The residue to watch on this target is an arginine. It sits at the edge of a shallow surface crowded with aspartates, so a binder meets one positive charge among many negative ones. The target is a barwin domain-containing protein from Sordariomycetes, and the binder is an antibody Fv, a heavy-chain variable domain paired with a light-chain one. Each effect described here comes from a structure prediction model's scoring of the interface, and neither the structures nor the outcomes have been tested by experiment.

Target sequence: MFSKTIVLAAVAAFTTSVVAKTGDMTFFTPGLGACGGTDNEGSAVVALNPVDYAGGANCGRWITIQGNGHQTAARVVDLCPGCSDGDIDVSPAIFDDIAPLDVGRTQVNWFFQ

Starting binder: VH: EVQLVESGGGLIQPGGSLRLSCAASGLTVSSNNMHWVRQAPGKGLEWVSVLGFFGITNYADSVKGRFTISRNNSKNTLYLQMNSLRAEDTAIYYCARDHHKILDSWGQGTLVTVSS VL: DIQMTQSPSSVSASVGDRVTITCRASQGIRSYLAWYQQKPGKAPQLLIYAAYLLQSGVPPRFSGSGSGTDFTLTITSLQPEDFASYYCQQQYGIFSWTFGGGTKVEIK

Predicted starting complex, target first:
């Protein structure tokens, strides 16, 4: 489900906005990540493109991922250096929630929770 | 530190077979996407094959049906079985690991020469 | 497969010159493009990834730009150690990562 969060970032910052991003999702083998922890293929984890990784500022945050009529969530644990802006690289478990692994790359909408 | 060491190259006649090995240390072959890339003498780089950690494989059209990528997990070693070799397969063969959409580790290469 | 067309195939330049190498993809690849440097007798080394980000240890005289189909590697103030071949590579294909034809940079 999309839009759990509605935003206002101004002075009143008492409401949450959903700043949805559209990008490609691929998958990788988790291990020791740039955020300092260790994960595996079954962990619910994501590596962010360099812009959204923001130098580690978003480590530990959760994102909601929507694509192909499915929804899932993943915790930011790593940097994807090769990813284009807006793209994410997820564990196989998270990719498989959205599309079969042999698809390899699929477009998603995602946002920080 | 990651090290990848290729071996098994040599001189072979057309139609022959060779198996290349890539012994890895500092990474686990079965947990990574592993690639073979080749370079003919005086020519550019050509991607050859990938073995994904989930067992997904793919090959360049030029080698499909003749080459097979595989691994032995207990030896932490990647292989390239090359059958029906042709003169145009003459090249230095490199193995490489991709991580987050970059080839961040490369071996030194092993030379395969296919000639009569 | 995504075809990568790289030009020029070679260039002769003097120390201190600006060298520009271009790479064109047969379809959009967003910023999934890497540049490699290869010196004679050595394995290729990653220079730039994600079209514009420098690998650790790469001098700032190297820069990359572009997205979509058209990409450029620029070397400002060419140095003697930059004599090498340079290759682009698309990484947008999930199971097929093709290289450009290469550019040999020769220092006069």
């Amino acid at each position: 489900m999309f839009s759990k969060t509605i935003v206002l970032a101004a002075v009143a910052a008492f409401t949450t906005s959903v700043v949805a991003k559209t990008g490609d999702m691929t998958f990788f083998t988790p291990g020791l990540g740039a955020c300092g922890g260790t994960d595996n293929e079954g962990s619910a984890v994501v590596a962010l493109n360099p812009v959204d990784y923001a130098g580690g500022a978003n480590c530990g945050r959760w994102i909601t991922i929507q694509g192909n009529g499915h929804q899932t969530a993943a915790r930011v644990v790593d940097l994807c250096p090769g990813c284009s802006d807006g793209d994410i690289d997820v564990s196989p478990a998270i990719f498989d929630d959205i599309a079969p692994l042999d698809v390899g790359r699929t477009q998603v909408n995602w946002f920080f929770q | 530190e990651v090290q990848l060491v290729e071996s098994g190259g040599g001189l072979i006649q057309p139609g022959g077979s060779l198996r290349l090995s890539c012994a890895a240390s500092g990474l686990t072959v079965s947990s990574n996407n592993m690639h073979w890339v080749r370079q003919a003498p005086g020519k550019g780089l050509e991607w050859v094959s990938v073995l994904g950690f989930f067992g997904i494989t793919n090959y360049a059209d030029s080698v499909k049906g003749r080459f097979t990528i595989s691994r032995n997990n207990s030896k932490n070693t990647l292989y390239l079985q090359m059958n029906s070799l042709r003169a145009e397969d003459t090249a230095i063969y490199y193995c490489a690991r991709d991580h987050h959409k970059i080839l961040d580790s490369w071996g030194q290469g092993t030379l395969v020469t296919v000639s009569s | 497969d995504i075809q990568m067309t790289q030009s020029p195939s070679s260039v002769s330049a003097s120390v201190g010159d600006r060298v520009t190498i271009t790479c064109r993809a047969s379809q959009g690849i967003r910023s999934y493009l890497a540049w490699y440097q290869q010196k004679p007798g050595k394995a290729p080394q990653l220079l730039i990834y994600a079209a514009y980000l420098l690998q650790s240890g790469v001098p700032p005289r190297f820069s990359g730009s572009g997205s979509g189909t058209d990409f450029t590697l620029t070397i400002t103030s060419l140095q003697p150690e930059d004599f090498a071949s340079y290759y682009c590579q698309q990484q947008y294909g999930i199971f097929s990562w093709t290289f450009g034809g290469g550019t040999k940079v020769e220092i006069k």

Residues are numbered sequentially along each chain. The arginine is R105 of the target, and the acids around it include D24, D78, D85, D87, D89 and D102. Between them lie greasy patches: F27, F28, P81, P92 and L101.

In the starting model, light-chain R30 formed salt bridges with target D24 and D87, while light-chain Y32 hydrogen-bonded to D87 and R105. Heavy-chain H100 reached into a pocket lined by F28, C80 and P81, with hydrogen bonds to D78 and D89. Heavy-chain F53 and F54 covered the greasy side. Every candidate below is compared with the incumbent, the best design at that moment.

## Candidate 1: heavy-chain F54Y, light-chain S31Q/Y32K

These swaps touched CDR-H2 and CDR-L1. Predicted binding was weaker, and the incumbent stayed. Heavy-chain F54 had rested against target P92 and L101; as tyrosine it met F27 instead. Light-chain S31 lost its backbone hydrogen bond to S84. At light-chain 32, lysine made salt bridges with D24 and D87 but gave up the tyrosine's broad contact with G82, C83 and R105. It also placed a positive charge near R105, and that repulsion probably offset some of the gain, though three swaps moved together.

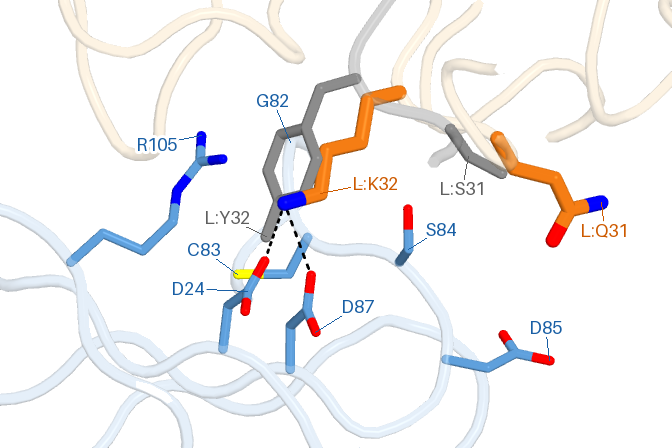
Light-chain Y32K and S31Q beside target D24, D87, S84 and R105, with the old side chains in gray, the new ones in orange and the target's residues in blue. Dashes in these pictures mark polar contacts in a single prediction; only those that persist from model to model count as bonds in the text.

## Candidate 2: heavy-chain S31E, light-chain R30Y/S31W

Here the swaps fell in CDR-H1 and CDR-L1. Predicted affinity fell sharply, so all three were dropped. In the incumbent, heavy-chain S31 made a backbone hydrogen bond to target T29, light-chain S31 made one to S84, and light-chain R30 held D24 and D87 by charge. The model could not place the new side chains reliably, so their contacts can't be read. One likely factor is that tyrosine has no positive charge to offer those aspartates.

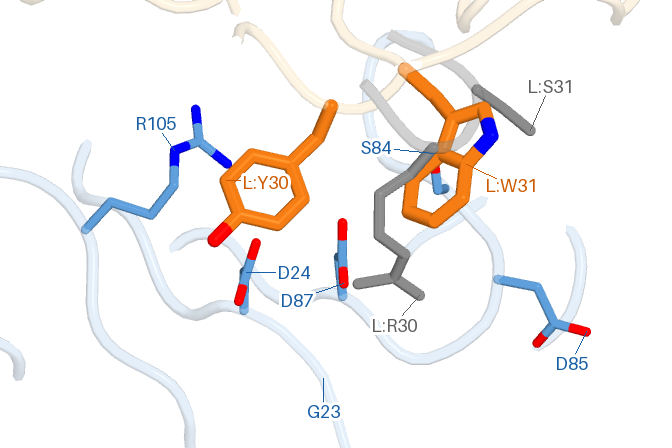
Light-chain R30Y and S31W near target D24, S84, D85 and D87.

## Candidate 3: heavy-chain S31V/K101S, light-chain Y49V

The positions were CDR-H1, CDR-H3 and a light-chain framework site beside CDR-L2. Together the swaps were computed to be favorable, and all three carried forward into a new incumbent. Heavy-chain V31 kept the backbone hydrogen bond to target T29 and added side-chain contact with it. Light-chain V49 still touched P81.

The surprise was heavy-chain K101, which gave up a salt bridge with D89 and a hydrogen bond to T26, leaving serine with only G82 to touch. The contacts don't say why that loss was tolerated. Elsewhere, heavy-chain F54 gained contact with F27, and light-chain F95 met G104. No single swap can claim the credit.

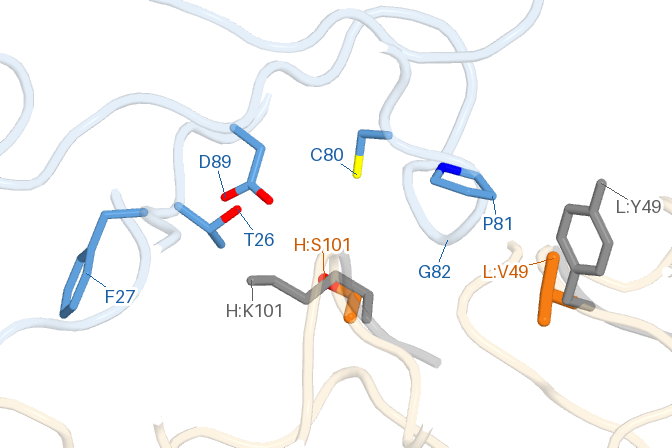
Heavy-chain K101S and light-chain Y49V around target T26, P81, G82 and D89.

## Candidate 4: heavy-chain I102F, light-chain I94V

These were two hydrophobic-for-hydrophobic swaps, one in CDR-H3 and one in CDR-L3. The pair was strongly disfavored by the calculation, and the incumbent held. Heavy-chain F102 gained contact with target G82, where isoleucine had only grazed it. Light-chain V94, a smaller side chain, lost most of isoleucine's grip on R105. Meanwhile the neighboring heavy-chain H100 lost its backbone-to-backbone hydrogen bond with G82 and its contact with D78. Perhaps the bulkier phenylalanine disturbed that loop, but the pair doesn't separate the two effects.

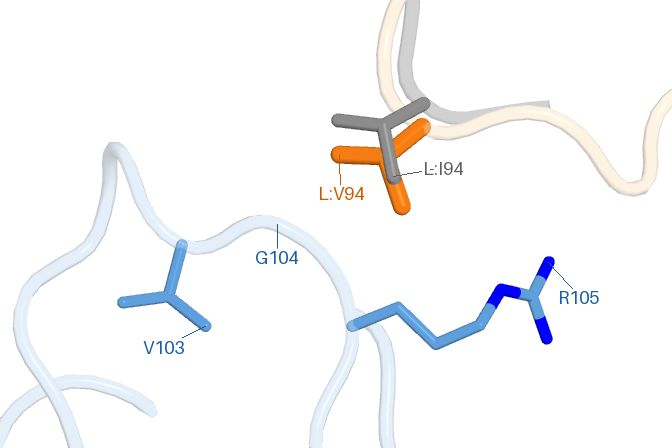
Light-chain I94V beside target V103, G104 and R105.

## Candidate 5: light-chain R30T/A50K

One swap removed a positive charge from CDR-L1, and the other added one in CDR-L2. Predicted binding was much weaker, and neither was kept. Light-chain R30 had bridged target D24 and D87 and also hydrogen-bonded to the backbone of D85. Light-chain A50 had sat small and close against G82. Neither replacement settled into a trustworthy position in the model. Threonine is uncharged, so losing the attraction to the aspartates probably mattered; lysine's share is unknown.

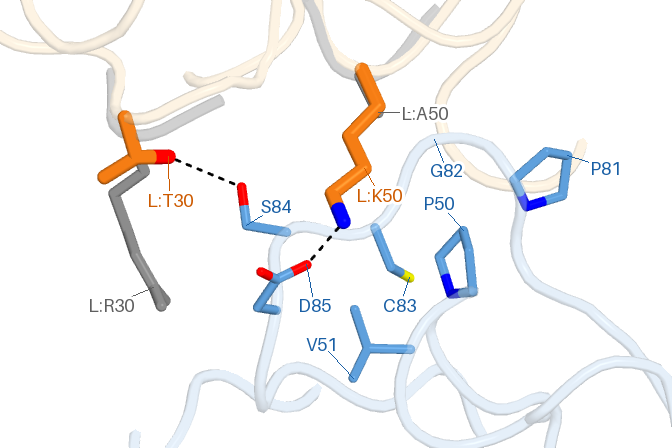
Light-chain A50K and R30T near target P81, G82, S84 and D85.

## Candidate 6: light-chain A50S/F95W

This time CDR-L2 gained a hydroxyl and CDR-L3 a larger aromatic ring. The pair was expected to help, and both swaps joined the incumbent. Light-chain S50 kept alanine's contact with target G82 and added a side-chain hydrogen bond to the backbone of C83. Light-chain W95 kept the contact with G104 and also reached F27. A likely reading is that the small polar group and the wider ring each added contact without displacing what was there, but the two were not tested apart.

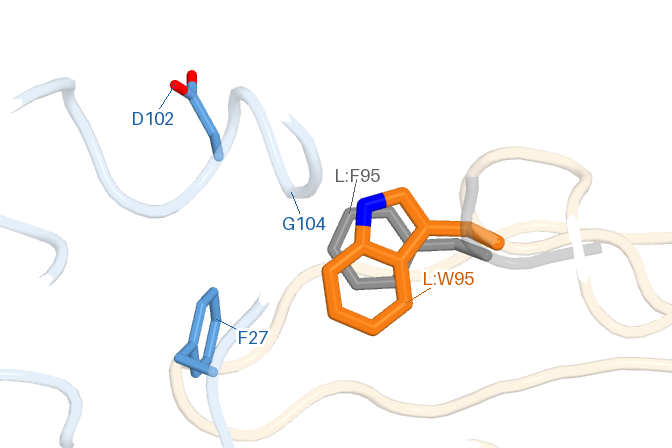
Light-chain F95W beside target F27, D102 and G104.

## Candidate 7: heavy-chain V31D/H100Q, light-chain W95F

The swaps spanned CDR-H1, CDR-H3 and CDR-L3. Predicted affinity dropped a long way, and the incumbent was unchanged. Heavy-chain D31 kept both of valine's contacts with target T29, so nothing there accounts for the fall. Heavy-chain Q100 still hydrogen-bonded to D78 and to the backbone of L79, but it lost the hydrogen bond to D89 and the backbone pairing with G82. Light-chain F95 lost its hold on F27 and G104. Glutamine is polar but not aromatic, which may make it a poor stand-in for histidine here.

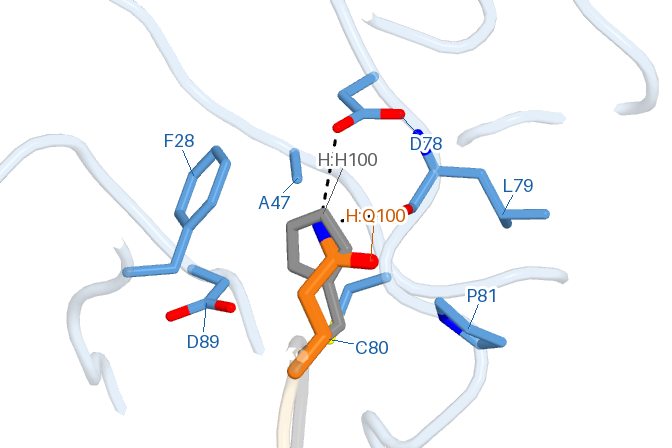
Heavy-chain H100Q in the pocket formed by target F28, D78, C80, P81 and D89.

## Candidate 8: heavy-chain F54L/H100P

Both swaps were in the heavy chain, one in CDR-H2 and one in CDR-H3. They were computed to be highly unfavorable, and the incumbent stood. Heavy-chain F54 had lain against target P92 and L101, and H100 had filled its pocket while hydrogen-bonding to D78 and D89. The model gave no dependable placement for either new residue. Proline's side chain cannot hydrogen-bond, so the link to those two acids was probably lost.

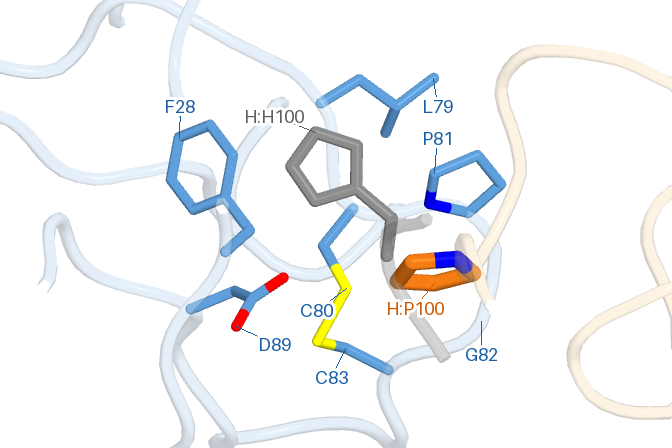
Heavy-chain H100P, laid onto the earlier design's pose, near target F28, C80, P81 and D89.

## Candidate 9: light-chain S31N/W95F

These two swaps were in CDR-L1 and CDR-L3. The calculation put predicted binding far below the incumbent's, so neither was adopted. Light-chain N31 kept the backbone hydrogen bond to target S84 and even gained side-chain contact with it. Light-chain F95 held G104 but no longer reached F27, as might be expected of a smaller ring. Nearby, light-chain S50 and L53 lost contacts with G82 and P81. These are modest changes, and they don't fully explain so large a drop.

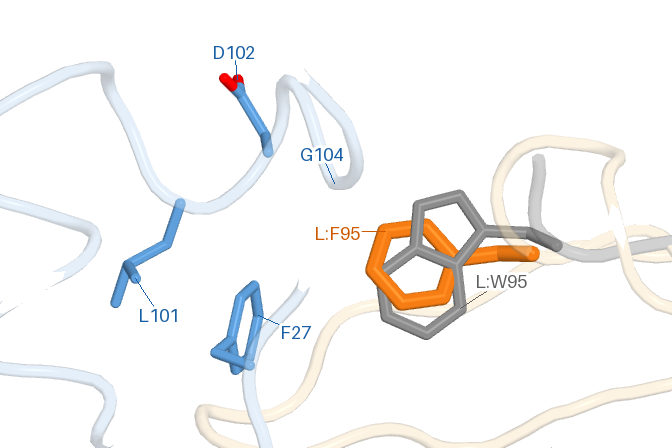
Light-chain W95F beside target F27, L101 and G104.

## Candidate 10: heavy-chain V31S/I102S

Two hydrophobic side chains, in CDR-H1 and CDR-H3, became serine. The change was expected to hurt badly, and the incumbent remained. Heavy-chain S31 kept the backbone hydrogen bond to target T29 but lost valine's side-chain contact. Heavy-chain I102 had only brushed G82, and serine there touched nothing steadily. The smaller, more polar side chains may bury less surface, yet the visible losses look too small for the size of the effect.

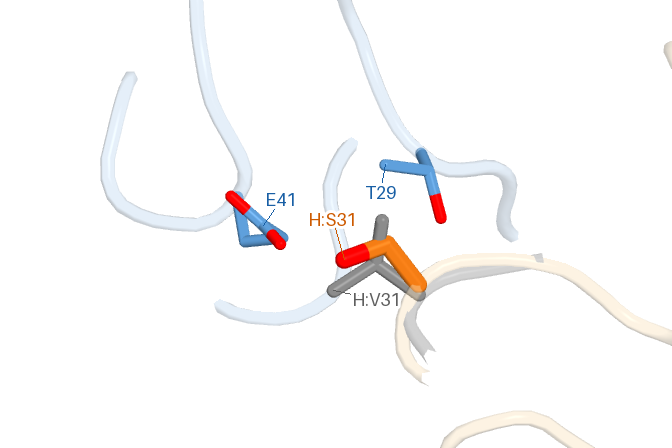
Heavy-chain V31S beside target T29 and E41.

## Candidate 11: heavy-chain F53L/H100S, light-chain I94V

The swaps covered CDR-H2, CDR-H3 and CDR-L3. Predicted binding was again far weaker, and none was carried on. Heavy-chain F53 had touched target F27, E41 and P92, H100 had filled the pocket by P81, and light-chain I94 had rested on R105. The new arrangement was too uncertain to read. All three replacements are smaller than what they replaced, so lost contact area is a reasonable guess.

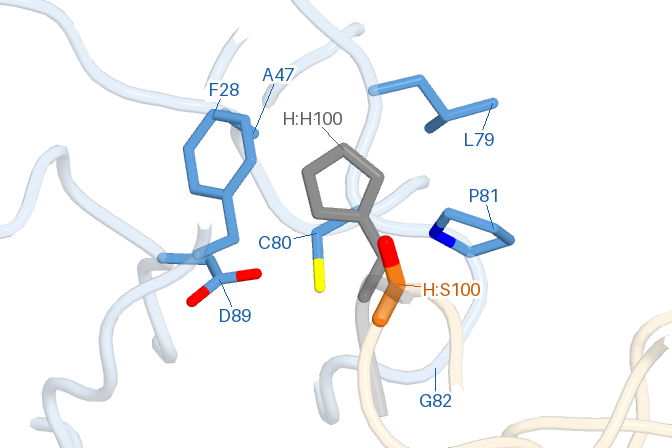
Heavy-chain H100S in the pocket near target F28, L79, C80, P81 and D89.

## Candidate 12: heavy-chain I56T, light-chain R30Y

This pair joined a CDR-H2 swap to one in CDR-L1. It was heavily disfavored by the calculation, and the incumbent kept its place. Heavy-chain I56 had covered part of target D102. Light-chain R30 had bridged D87, hydrogen-bonded to the backbone of D85 and touched S84. The model settled on no clear position for either newcomer. Tyrosine is neutral, so the lost charge pairing with D87 is the likeliest contributor.

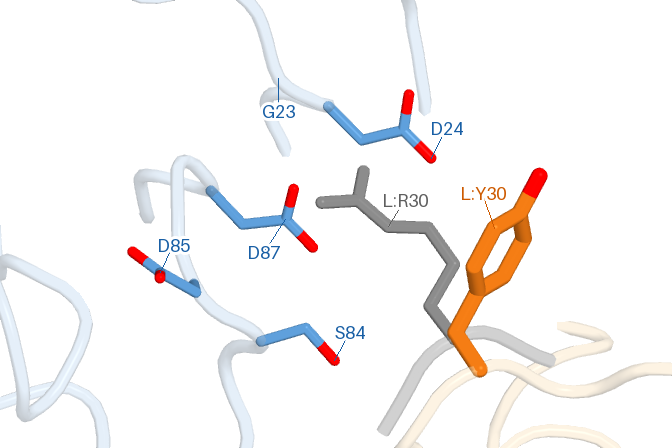
Light-chain R30Y near target D24, S84, D85 and D87.

## Candidate 13: heavy-chain V31Y, light-chain R30Y/Y32F

One CDR-H1 swap came with two in CDR-L1. Predicted affinity fell steeply, and all three were left behind. Light-chain Y32 had hydrogen-bonded to both target D87 and R105 while covering G82 and C83, next to R30's salt bridge with D87. Contacts in the new model were too poorly defined to interpret. Phenylalanine lacks tyrosine's hydroxyl, so those two hydrogen bonds were presumably lost along with the arginine's charge.

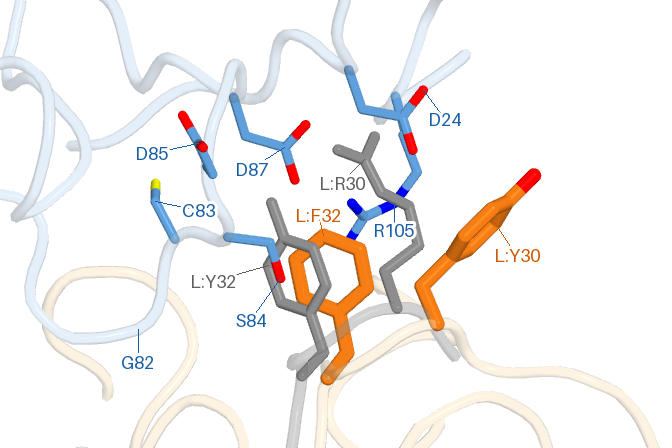
Light-chain Y32F and R30Y around target D87, R105, S84 and C83.

## Candidate 14: heavy-chain H99Q/H100L, light-chain L53M

Two neighbors in CDR-H3 changed, along with one residue in CDR-L2. Predicted binding came out much weaker, and the incumbent was retained. This model was readable. Heavy-chain L100 still touched target F28, C80 and P81 and kept the backbone pairing with G82, but every side-chain hydrogen bond, to D78, D89 and the backbone of L79, was gone. Leucine cannot make them, which plausibly explains much of the loss. Light-chain M53 actually gained contact with P50, and heavy-chain Q99 changed little.

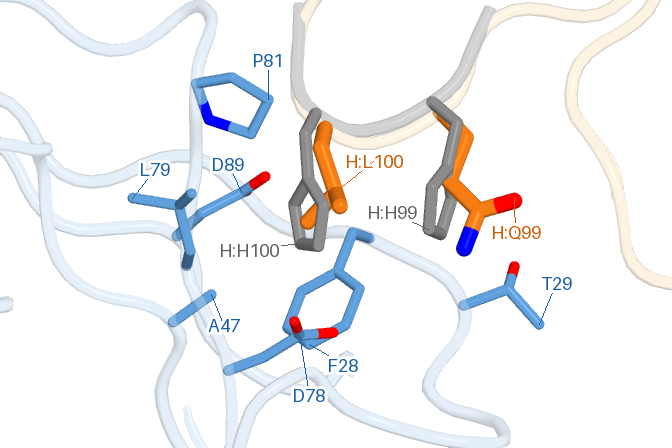
Heavy-chain H100L and H99Q near target F28, D78, L79, P81 and D89.

## Candidate 15: heavy-chain V31K/I102D

Both swaps brought charge into the heavy chain, in CDR-H1 and CDR-H3. The result was computed to be strongly unfavorable, and neither was kept. Heavy-chain K31 held target T29 just as valine had, and D102 grazed G82 just as isoleucine had. The losses came next door, where H100 gave up its backbone pairing with G82 and S101 its contact with the same glycine. An extra acid facing such an acidic surface may be unwelcome, but the direct contacts don't settle it.

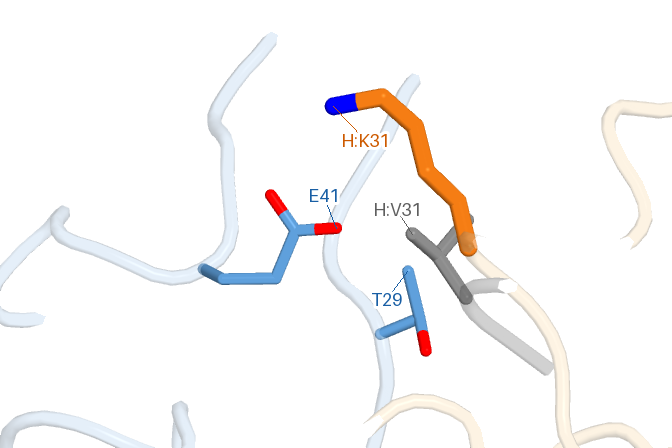
Heavy-chain V31K beside target T29 and E41.

## Candidate 16: heavy-chain S101D, light-chain Y52T

The last pair sat in CDR-H3 and CDR-L2. Predicted affinity was far lower, and the incumbent survived. Heavy-chain D101 lost serine's contact with target G82 and came close to D89, another negative charge. Heavy-chain H100 lost its backbone pairing with G82 too. Light-chain Y52 had only skimmed P50 and V51, and threonine did not reach them. Repulsion between the two acids is the likeliest cause, though Y52T was never separated from it.

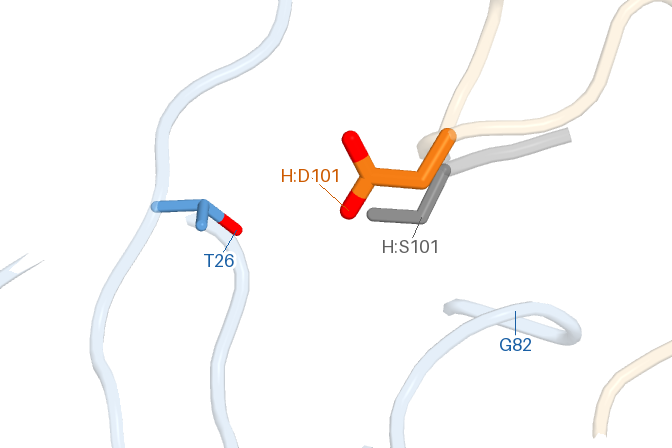
Heavy-chain S101D near target T26 and G82.

## Where the design ended

The overall best was the candidate that brought in light-chain A50S/F95W on top of heavy-chain S31V/K101S and light-chain Y49V. Its predicted binding is far stronger than the starting design's, with moderate confidence in the modelled interface.

Final design: VH: EVQLVESGGGLIQPGGSLRLSCAASGLTVSVNNMHWVRQAPGKGLEWVSVLGFFGITNYADSVKGRFTISRNNSKNTLYLQMNSLRAEDTAIYYCARDHHSILDSWGQGTLVTVSS VL: DIQMTQSPSSVSASVGDRVTITCRASQGIRSYLAWYQQKPGKAPQLLIVSAYLLQSGVPPRFSGSGSGTDFTLTITSLQPEDFASYYCQQQYGIWSWTFGGGTKVEIK

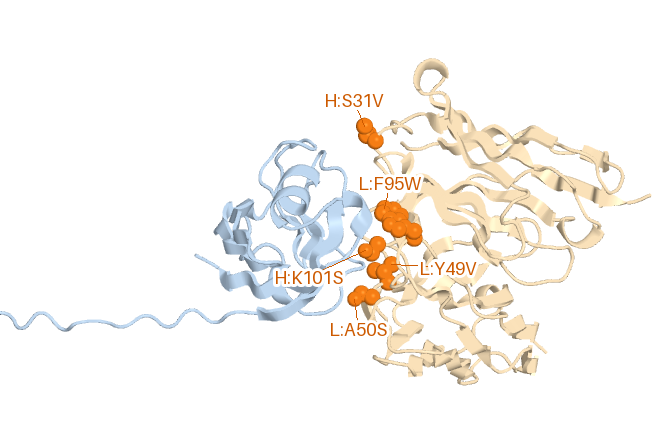
The whole final complex, with the target in pale blue, the binder in pale orange and the side chains that differ from the start as orange spheres.

## What this target wants from a binder

Every candidate combined at least two swaps, so these lessons are what the predictions favor, not proof about any single residue.

Heavy-chain 100 appears to want histidine, which fills the pocket by F28, C80 and P81 and hydrogen-bonds to D78 and D89. Glutamine, proline, serine and leucine all appeared in much weaker candidates. Light-chain 30 appears to want arginine's positive charge opposite D87; tyrosine and threonine fared badly in every combination. Light-chain 32 suits tyrosine, which serves both D87 and R105, while lysine and phenylalanine came with losses.

On the greasy side, the predictions favor keeping phenylalanine at heavy-chain 53 and 54, near F27, P92 and L101, and tryptophan at light-chain 95, against F27 and G104. Small residues suit the tight spots around G82: serine at heavy-chain 101 and at light-chain 50. Valine at heavy-chain 31 sits well on T29.

What to avoid is mainly added acid. Aspartate or glutamate in the heavy chain, at 31, 101 or 102, always came with a large predicted loss, as an acidic target surface might suggest. Yet positive charge is no cure-all, since the design improved in the round where heavy-chain K101 was lost. Placement seems to matter more than the number of charges.